Designing a nanobody against a Bifidobacterium bifidum ATP-binding protein

The target is an ATP-binding protein from Bifidobacterium bifidum, or possibly one domain of it.

Target sequence: MRRLCDALREELAGKGFHGGFALHDNGLMEDIDPDHMTLLGELLNEIAHNIIRHCPAGCEFDCSVMLHDDVAEVTQYNSVTHPADKSETAVSTRMGLGLCRDRLLHIGGMLRTEVEDGTWMLYARVPLTHQT

Starting nanobody: DVQLVESGGGLVQPGGSLRLSCAASESISNLAVVAWYRQGPGEQRELVAVIFSNGFTFYADSVKGRFTISRDNAKNMVYLLMSNLRPEDTAVYYCNRLDDEPWGQGTQVTVSS

Here is the predicted structure of the unmutated complex.
Amino acid sequence: MRRLCDALREELAGKGFHGGFALHDNGLMEDIDPDHMTLLGELLNEIAHNIIRHCPAGCEFDCSVMLHDDVAEVTQYNSVTHPADKSETAVSTRMGLGLCRDRLLHIGGMLRTEVEDGTWMLYARVPLTHQT
Amino acid sequence: DVQLVESGGGLVQPGGSLRLSCAASESISNLAVVAWYRQGPGEQRELVAVIFSNGFTFYADSVKGRFTISRDNAKNMVYLLMSNLRPEDTAVYYCNRLDDEPWGQGTQVTVSS
């Protein structure tokens, strides 16, 4: 997971997007479900993809992944500076993040997004263990 | 499974101040985000303020310059300091992890002369 976060940060920087993309490991349990870890990776790829496709030049962004116990919490925010671009961004984001949201709900996770006063905010909770 | 419990609401006069508290059942150093929402009579719940674990804060335009969100990791608390209160700030206030279910019972703030 740390290698993916580092790779995505480097890809974003190489495309001219500068911000935080960090992993914080506060202690994971041992029995991590590889399918849930794959879903986390796909969510992070989709977040980075949406930054590249929809964040205007010079936008501030941050993405953080916090691992603790049996869960990953993902937060992401960026500024949104163009109302017309917000409309197109919402359509594109809806297709990829909508699929992630549905898959997260199926495993007992969640994904929420807010757009308020020129700020996009995302929170996701990804269960990393499967008890049955 | 984190529980967030709101407190500190009450009756206050216009121009007054009030501090709301959000107590977490687990260490807030493990919480990526805490937000305050409010719901006025007959209105939809609206976002008021957000604090992320990296220290970034967000405020709705309606409360900028009057409200301050903060976190105290040692006390395991998130606060909303409300200053220069107006009748329009009358609402039930909720703390949550960015529109996450379930919602707490909230704390009532009433701004009235």
């Amino acid at each position: 997971m740390r290698r993916l976060c580092d790779a995505l940060r480097e890809e974003l920087a190489g495309k001219g997007f500068h911000g935080g993309f960090a992993l914080h490991d506060n202690g994971l349990m041992e029995d991590i479900d590889p399918d849930h870890m794959t879903l986390l990776g796909e969510l992070l790829n989709e977040i980075a993809h949406n930054i590249i496709r929809h964040c205007p030049a010079g936008c501030e962004f941050d993405c953080s992944v916090m691992l603790h116990d049996d869960v990953a919490e993902v937060t992401q925010y960026n500024s949104v500076t163009h109302p017309a671009d917000k409309s197109e961004t919402a359509v594109s984001t809806r297709m990829g993040l909508g699929l992630c949201r549905d898959r997260l709900l199926h495993i007992g996770g969640m994904l929420r997004t807010e757009v308020e006063d020129g700020t996009w905010m995302l929170y996701a909770r990804v269960p990393l263990t499967h008890q049955t | 499974d984190v529980q967030l419990v709101e407190s500190g609401g009450g009756l206050v006069q216009p121009g007054g101040s009030l501090r709301l508290s959000c107590a977490a059942s687990e260490s807030i150093s493990n919480l990526a985000v805490v937000a305050w929402y409010r719901q006025g009579p007959g209105e939809q719940r609206e976002l008021v303020a957000v604090i992320f674990s990296n220290g970034f804060t967000f405020y709705a335009d309606s409360v900028k310059g009057r409200f301050t969100i903060s976190r105290d990791n040692a006390k395991n608390m998130v606060y909303l300091l409300m200053s220069n209160l107006r009748p329009e700030d009358t609402a039930v206030y909720y703390c949550n992890r960015l529109d996450d279910e379930p919602w707490g019972q909230g704390t009532q703030v009433t701004v009235s002369s």

The site lies mostly on β-strands, where the target presents Thr75, Tyr77, Met121 and Tyr123 alongside the charged Glu73, Arg112, Glu114, Glu116 and Arg125. Its loops contribute Asn26 and Asp117.

Numbering runs sequentially along each chain and follows no antibody scheme. All structures and outcomes here come from computed models of the interface, not from measurement. Each candidate is made from the running best, initially the starting nanobody.

1. Does F52M/F58Y/D100Y weaken the interaction with the target? Prediction: Yes, greatly. In the running best, CDR2's Phe52 rests on target Thr75, Tyr77 and Met121, its Phe58 on target Glu116, Thr119 and Met121, and CDR3's Asp100 forms a salt bridge with target Arg125. The candidate cannot be placed reliably, and no single change can be blamed.

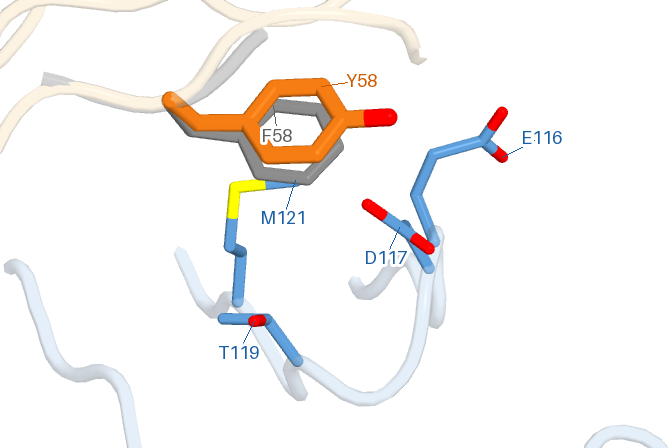
F58Y, with the old side chain gray, the new one orange, and target Glu116, Asp117, Thr119 and Met121 blue. In every panel, a dashed line is a polar contact in that particular model; the text counts only contacts that most of the models share.

2. Is V50N tolerated without loss of affinity? Prediction: No, much affinity is lost. Val50 in CDR2 lies against target Met121, and with asparagine no dependable binding position emerges. A polar amide probably makes a poor partner for the nonpolar methionine.

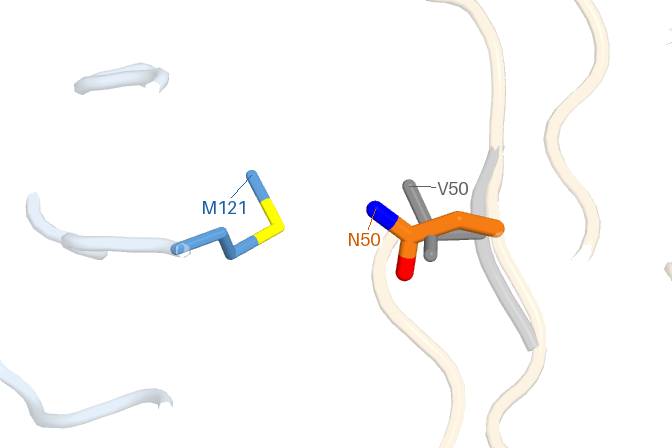
V50N laid onto the earlier design's pose, beside target Met121.

3. Does F58K damage the interface? Prediction: No, it likely benefits binding. The CDR2 lysine keeps the ring's contact with target Thr119 but trades Glu116 and Met121 for a salt bridge to Asp117. Binder Leu47 now meets target Glu116. A positive charge plausibly suits this acidic stretch, and F58K is carried forward.

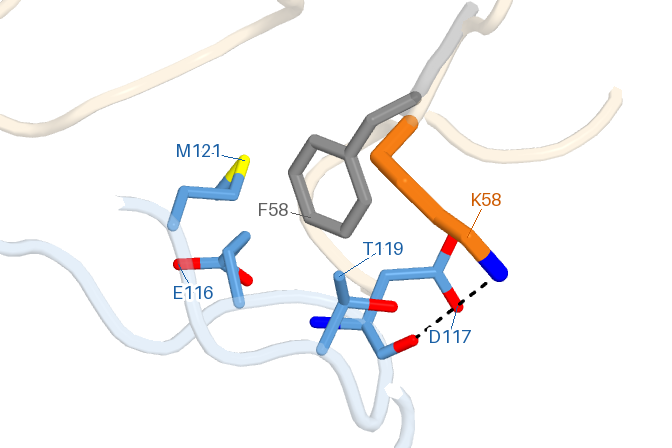
F58K with target Glu116, Asp117, Thr119 and Met121.

4. Were the binder to carry D99S, how would it fare? Prediction: Likely on par with the running best, which stays. Serine gives up this CDR3 aspartate's packing and salt bridge with target Arg112 but retains the backbone hydrogen bond. The charge pair therefore seems dispensable.

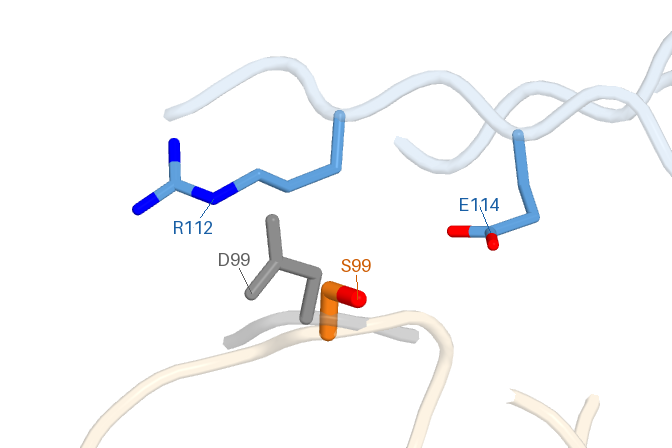
D99S with target Arg112 and Glu114.

5. Does L98M sacrifice binding strength? Prediction: No, strength improves. Leu98 in CDR3 touches target Glu114, Met121 and Tyr123. Methionine keeps the last two and exchanges Glu114 for Arg112 and Leu122, perhaps because an unbranched, flexible chain settles more easily across the strands. L98M joins the running best.

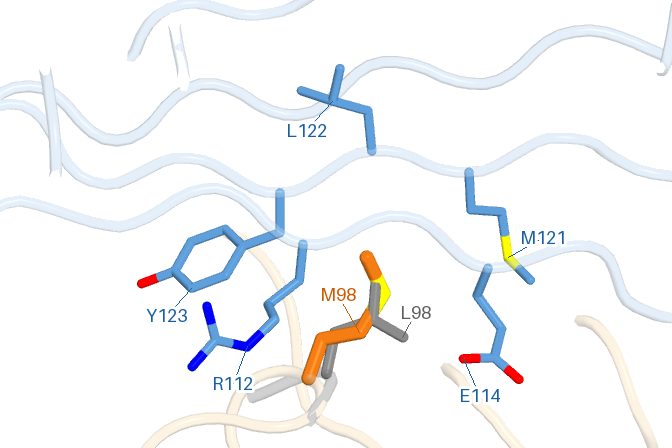
L98M with target Arg112, Glu114, Met121, Leu122 and Tyr123.

6. Is Y59A an improvement over the running best? Prediction: No, it is on par and is not kept. CDR2's Tyr59 makes a backbone hydrogen bond to target Asp117, whereas alanine only grazes Asp117 and Glu116. Binder Leu47 also leaves target Glu116. New contacts may compensate, as binder Asn54 bonds to target Asp62 and binder Lys58 reaches target Glu116 and Met121.

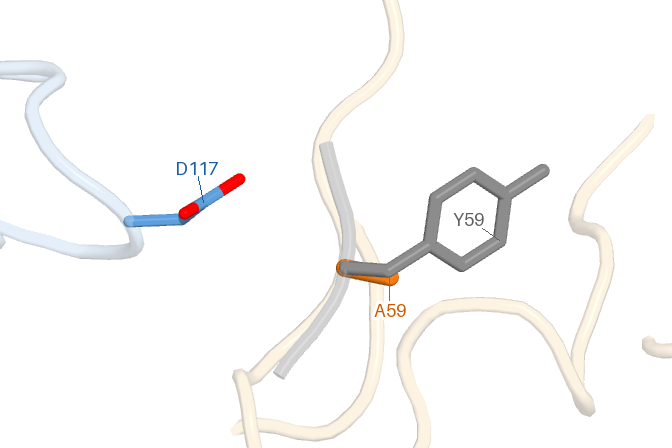
Y59A with target Asp117.

7. Does F52Y/Y59W/D99N weaken the interaction? Prediction: No, it is essentially unaffected, and the running best stands. Binder Tyr52 stays on target Thr75 and Tyr77, leaves Met121, and hydrogen-bonds to the backbone of Gln76 and Leu122. Binder Trp59 loses the backbone bond to target Asp117, and binder Asn99 keeps only the backbone bond to target Arg112. Gains and losses may cancel.

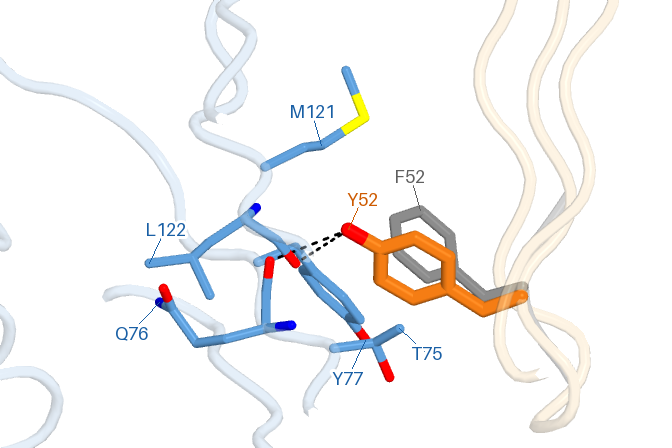
F52Y with target Thr75, Gln76, Tyr77, Met121 and Leu122.

8. Is R97P tolerated without loss of affinity? Prediction: No, affinity is lost. Proline preserves this CDR3 position's contact with target Tyr123 but not its salt bridge to Glu73. Binder Tyr59 and Met98 also lose contacts with target Asp117 and Leu122, respectively. Both the missing charge and proline's constrained backbone could contribute.

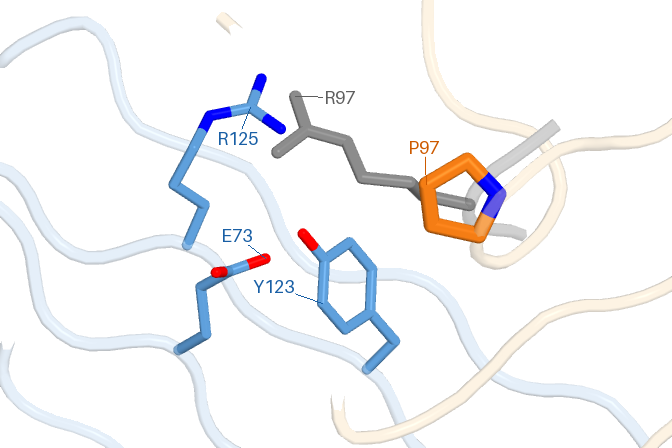
R97P with target Glu73, Tyr123 and Arg125.

9. Would E26I/F52V/R97I damage the interface? Prediction: Yes, binding likely suffers badly, and no trustworthy complex emerges. Replacing CDR1's Glu26 removes a like charge near target Asp69, but the binder also gives up the Phe52 ring and Arg97's salt bridge to target Glu73. Those losses may outweigh any relief, though their shares cannot be separated.

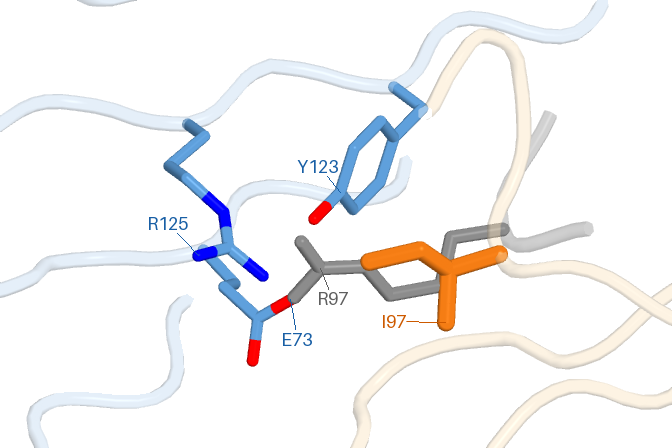
R97I with target Glu73, Tyr123 and Arg125.

10. How would a binder carrying V33M fare? Prediction: Likely far worse than the running best. Both side chains at this CDR1 position touch target Thr75 and Tyr123, and binder Met98 merely loses target Leu122. The contacts do not explain so large a drop, though the longer chain may fit poorly.

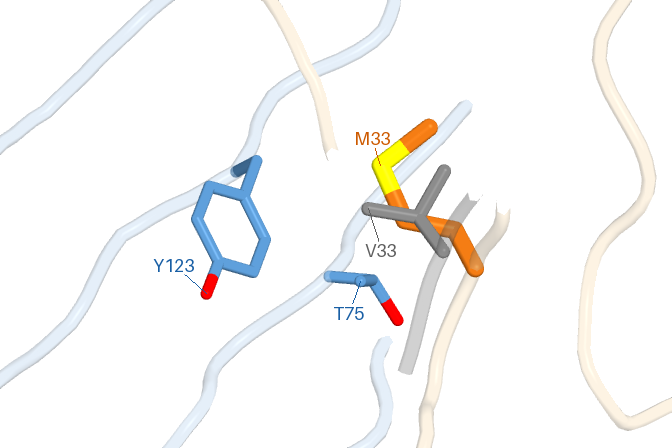
V33M with target Thr75 and Tyr123.

11. Does V50T/F52L/D99Y sacrifice binding strength? Prediction: Yes, a great deal. Binder Thr50 still meets target Met121, but binder Leu52 no longer does, and binder Tyr99 touches target Arg112 without the salt bridge or backbone bond. Binder Asn54 also loses its hydrogen bond to target Tyr77. A looser CDR2 is plausible, but no change is isolated.

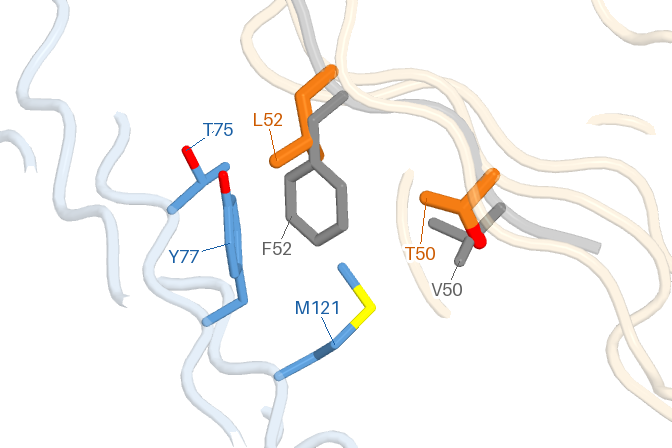
F52L and V50T with target Thr75, Tyr77 and Met121.

12. Is S29T/F52S/K58R an improvement over the running best? Prediction: No, it is a large step backward, with no reliable placement on the target. CDR1's Ser29 hardly engages the target, and arginine preserves the charge at binder position 58. Suspicion falls on exchanging the broad Phe52 ring for a small polar group, but that remains an inference.

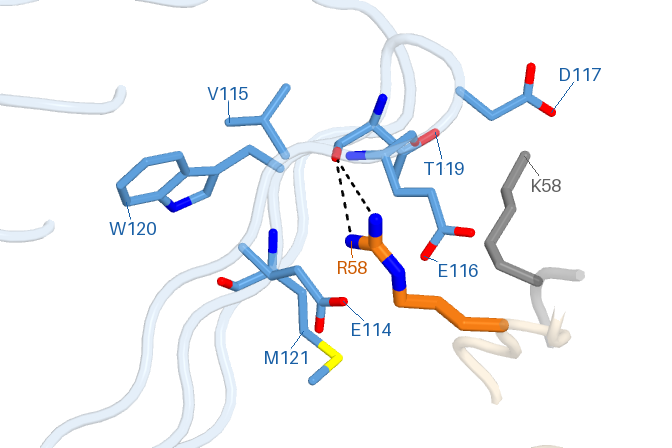
K58R with target Glu116, Asp117, Thr119 and nearby residues.

13. Does S53F weaken the interaction? Prediction: No, it is essentially unaffected. CDR2's Ser53 just brushes target Met66, and phenylalanine makes fuller contact. However, binder Tyr59 loses its bond to target Asp117, and binder Asp61 approaches the like-charged target Glu116. These shifts may offset the added packing, and S53F is not kept.

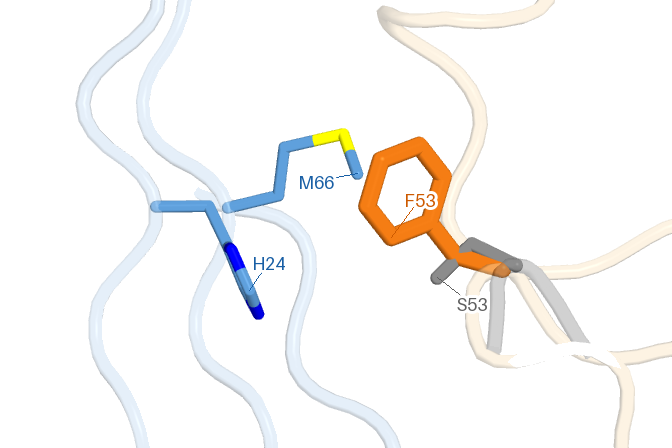
S53F with target His24 and Met66.

14. Is A32R/F56A/K58Q tolerated without loss of affinity? Prediction: No, affinity falls sharply, and the binder's position becomes uncertain. The changes put a bulky residue where CDR1's Ala32 meets target Glu73, strip a CDR2 ring from target Tyr77 and Thr119, and remove the charge paired with target Asp117. Any of these could matter.

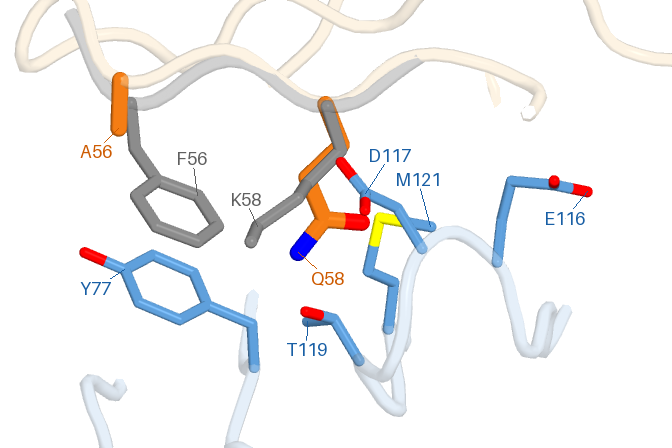
K58Q and F56A laid onto the earlier design's pose, with target Tyr77, Glu116, Asp117, Thr119 and Met121.

15. Does L31I/F56M/D99R damage the interface? Prediction: No, it likely benefits binding. Binder Arg99 keeps the backbone bond to target Arg112 and switches its salt bridge to Glu114, while binder Arg97 gains a hydrogen bond to target Tyr123. Binder position 31 stays peripheral, and binder Met56 holds target Tyr77 but not Thr119. The new polar contacts may outweigh the loss of binder Lys58's salt bridge and Met98's contacts with target Met121 and Leu122. No change earns sole credit, and all three are carried forward.

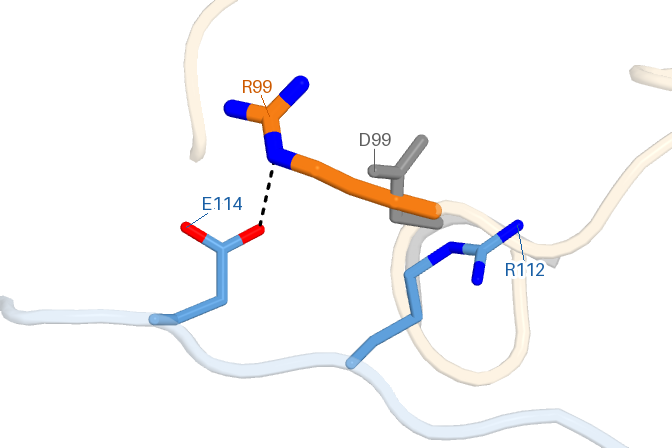
D99R with target Arg112 and Glu114.

16. Were the binder to carry M98W, how would it fare? Prediction: Likely far worse than the running best. Tryptophan retains target Arg112, Glu114 and Tyr123 and adds Met121. Yet binder Asn30, Tyr37 and Arg97 lose hydrogen bonds to target His68, Glu114 and Tyr123, respectively, suggesting that the large, rigid ring disturbs the wider fit.

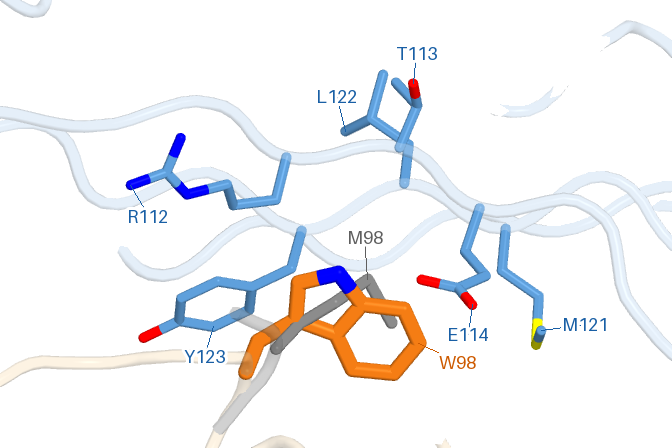
M98W with target Arg112, Glu114, Met121, Tyr123 and nearby residues.

17. Does Y59H sacrifice binding strength? Prediction: No, strength is preserved, and the running best is unchanged. Histidine keeps the backbone bond to target Asp117, although binder Arg97 loses its hydrogen bond to target Tyr123. Together with the alanine and tryptophan candidates, this suggests that the side chain here matters little.

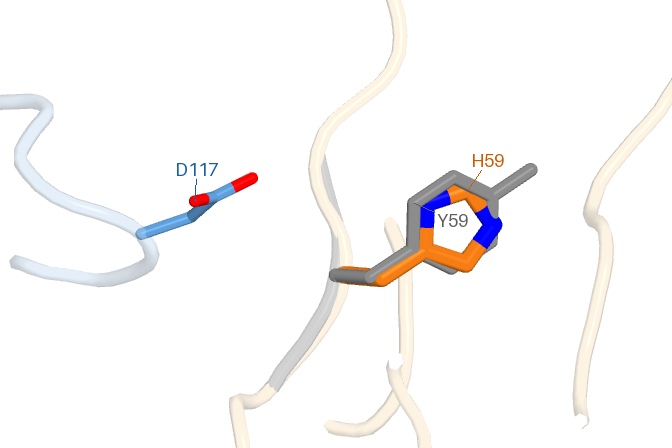
Y59H with target Asp117.

18. Is V33F an improvement over the running best? Prediction: No, it is a large step backward. Phenylalanine keeps target Thr75 but trades Tyr123 for Gln76, Met121 and Leu122. The binder shifts, its Asn30 losing bonds to target Asn26 and His68 and its Ala32 leaving target Glu73. As with methionine, the side chain seems too large for this spot.

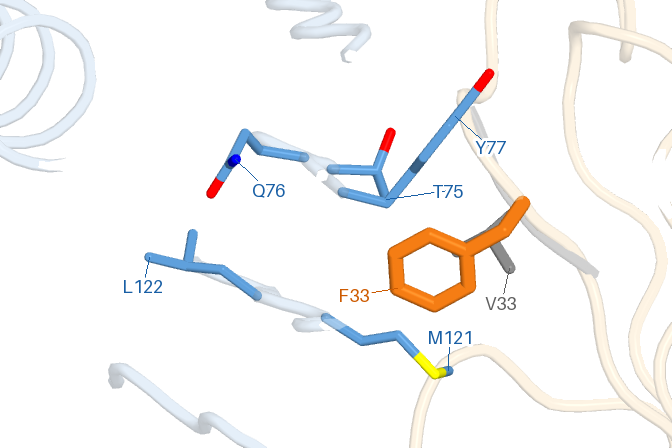
V33F with the old binder laid onto the new pose, beside target Thr75, Gln76, Tyr77, Met121 and Leu122.

The overall best is candidate 15, which carries L31I/F56M/F58K/L98M/D99R. Its interface is modelled with confidence, and it is predicted to bind far better than the starting nanobody.

Final sequence: DVQLVESGGGLVQPGGSLRLSCAASESISNIAVVAWYRQGPGEQRELVAVIFSNGMTKYADSVKGRFTISRDNAKNMVYLLMSNLRPEDTAVYYCNRMRDEPWGQGTQVTVSS

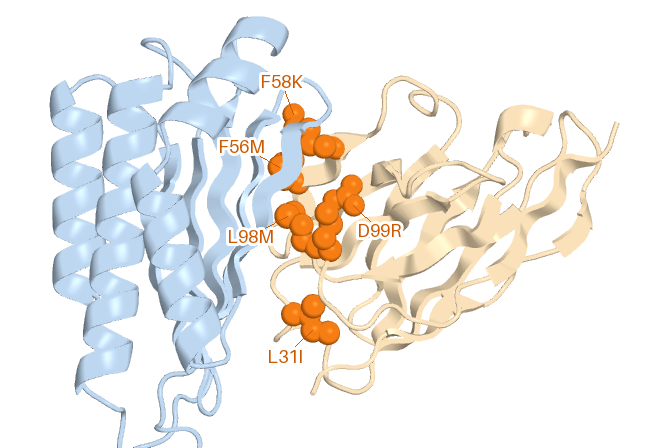
The final complex, with the target pale blue, the binder pale orange, and side chains that differ from the start as orange spheres.

The predictions favor a snug nonpolar center, with binder Val33 on target Thr75 and Tyr123, binder Val50 on target Met121, and an aromatic ring at binder position 52 on target Thr75 and Tyr77. The case for that ring rests only on combined changes. At binder position 98, flexible methionine does better than leucine or tryptophan.

Around this center, they favor positive binder side chains facing the target's acids: Arg97 toward Glu73, Lys58 toward Asp117 and, less certainly, Arg99 toward Glu114. Binder positions 53 and 59 accept the changes tried without benefit. The changes to avoid in the binder are extra bulk at 33, asparagine at 50, proline at 97, tryptophan at 98 and, probably, loss of the ring at 52.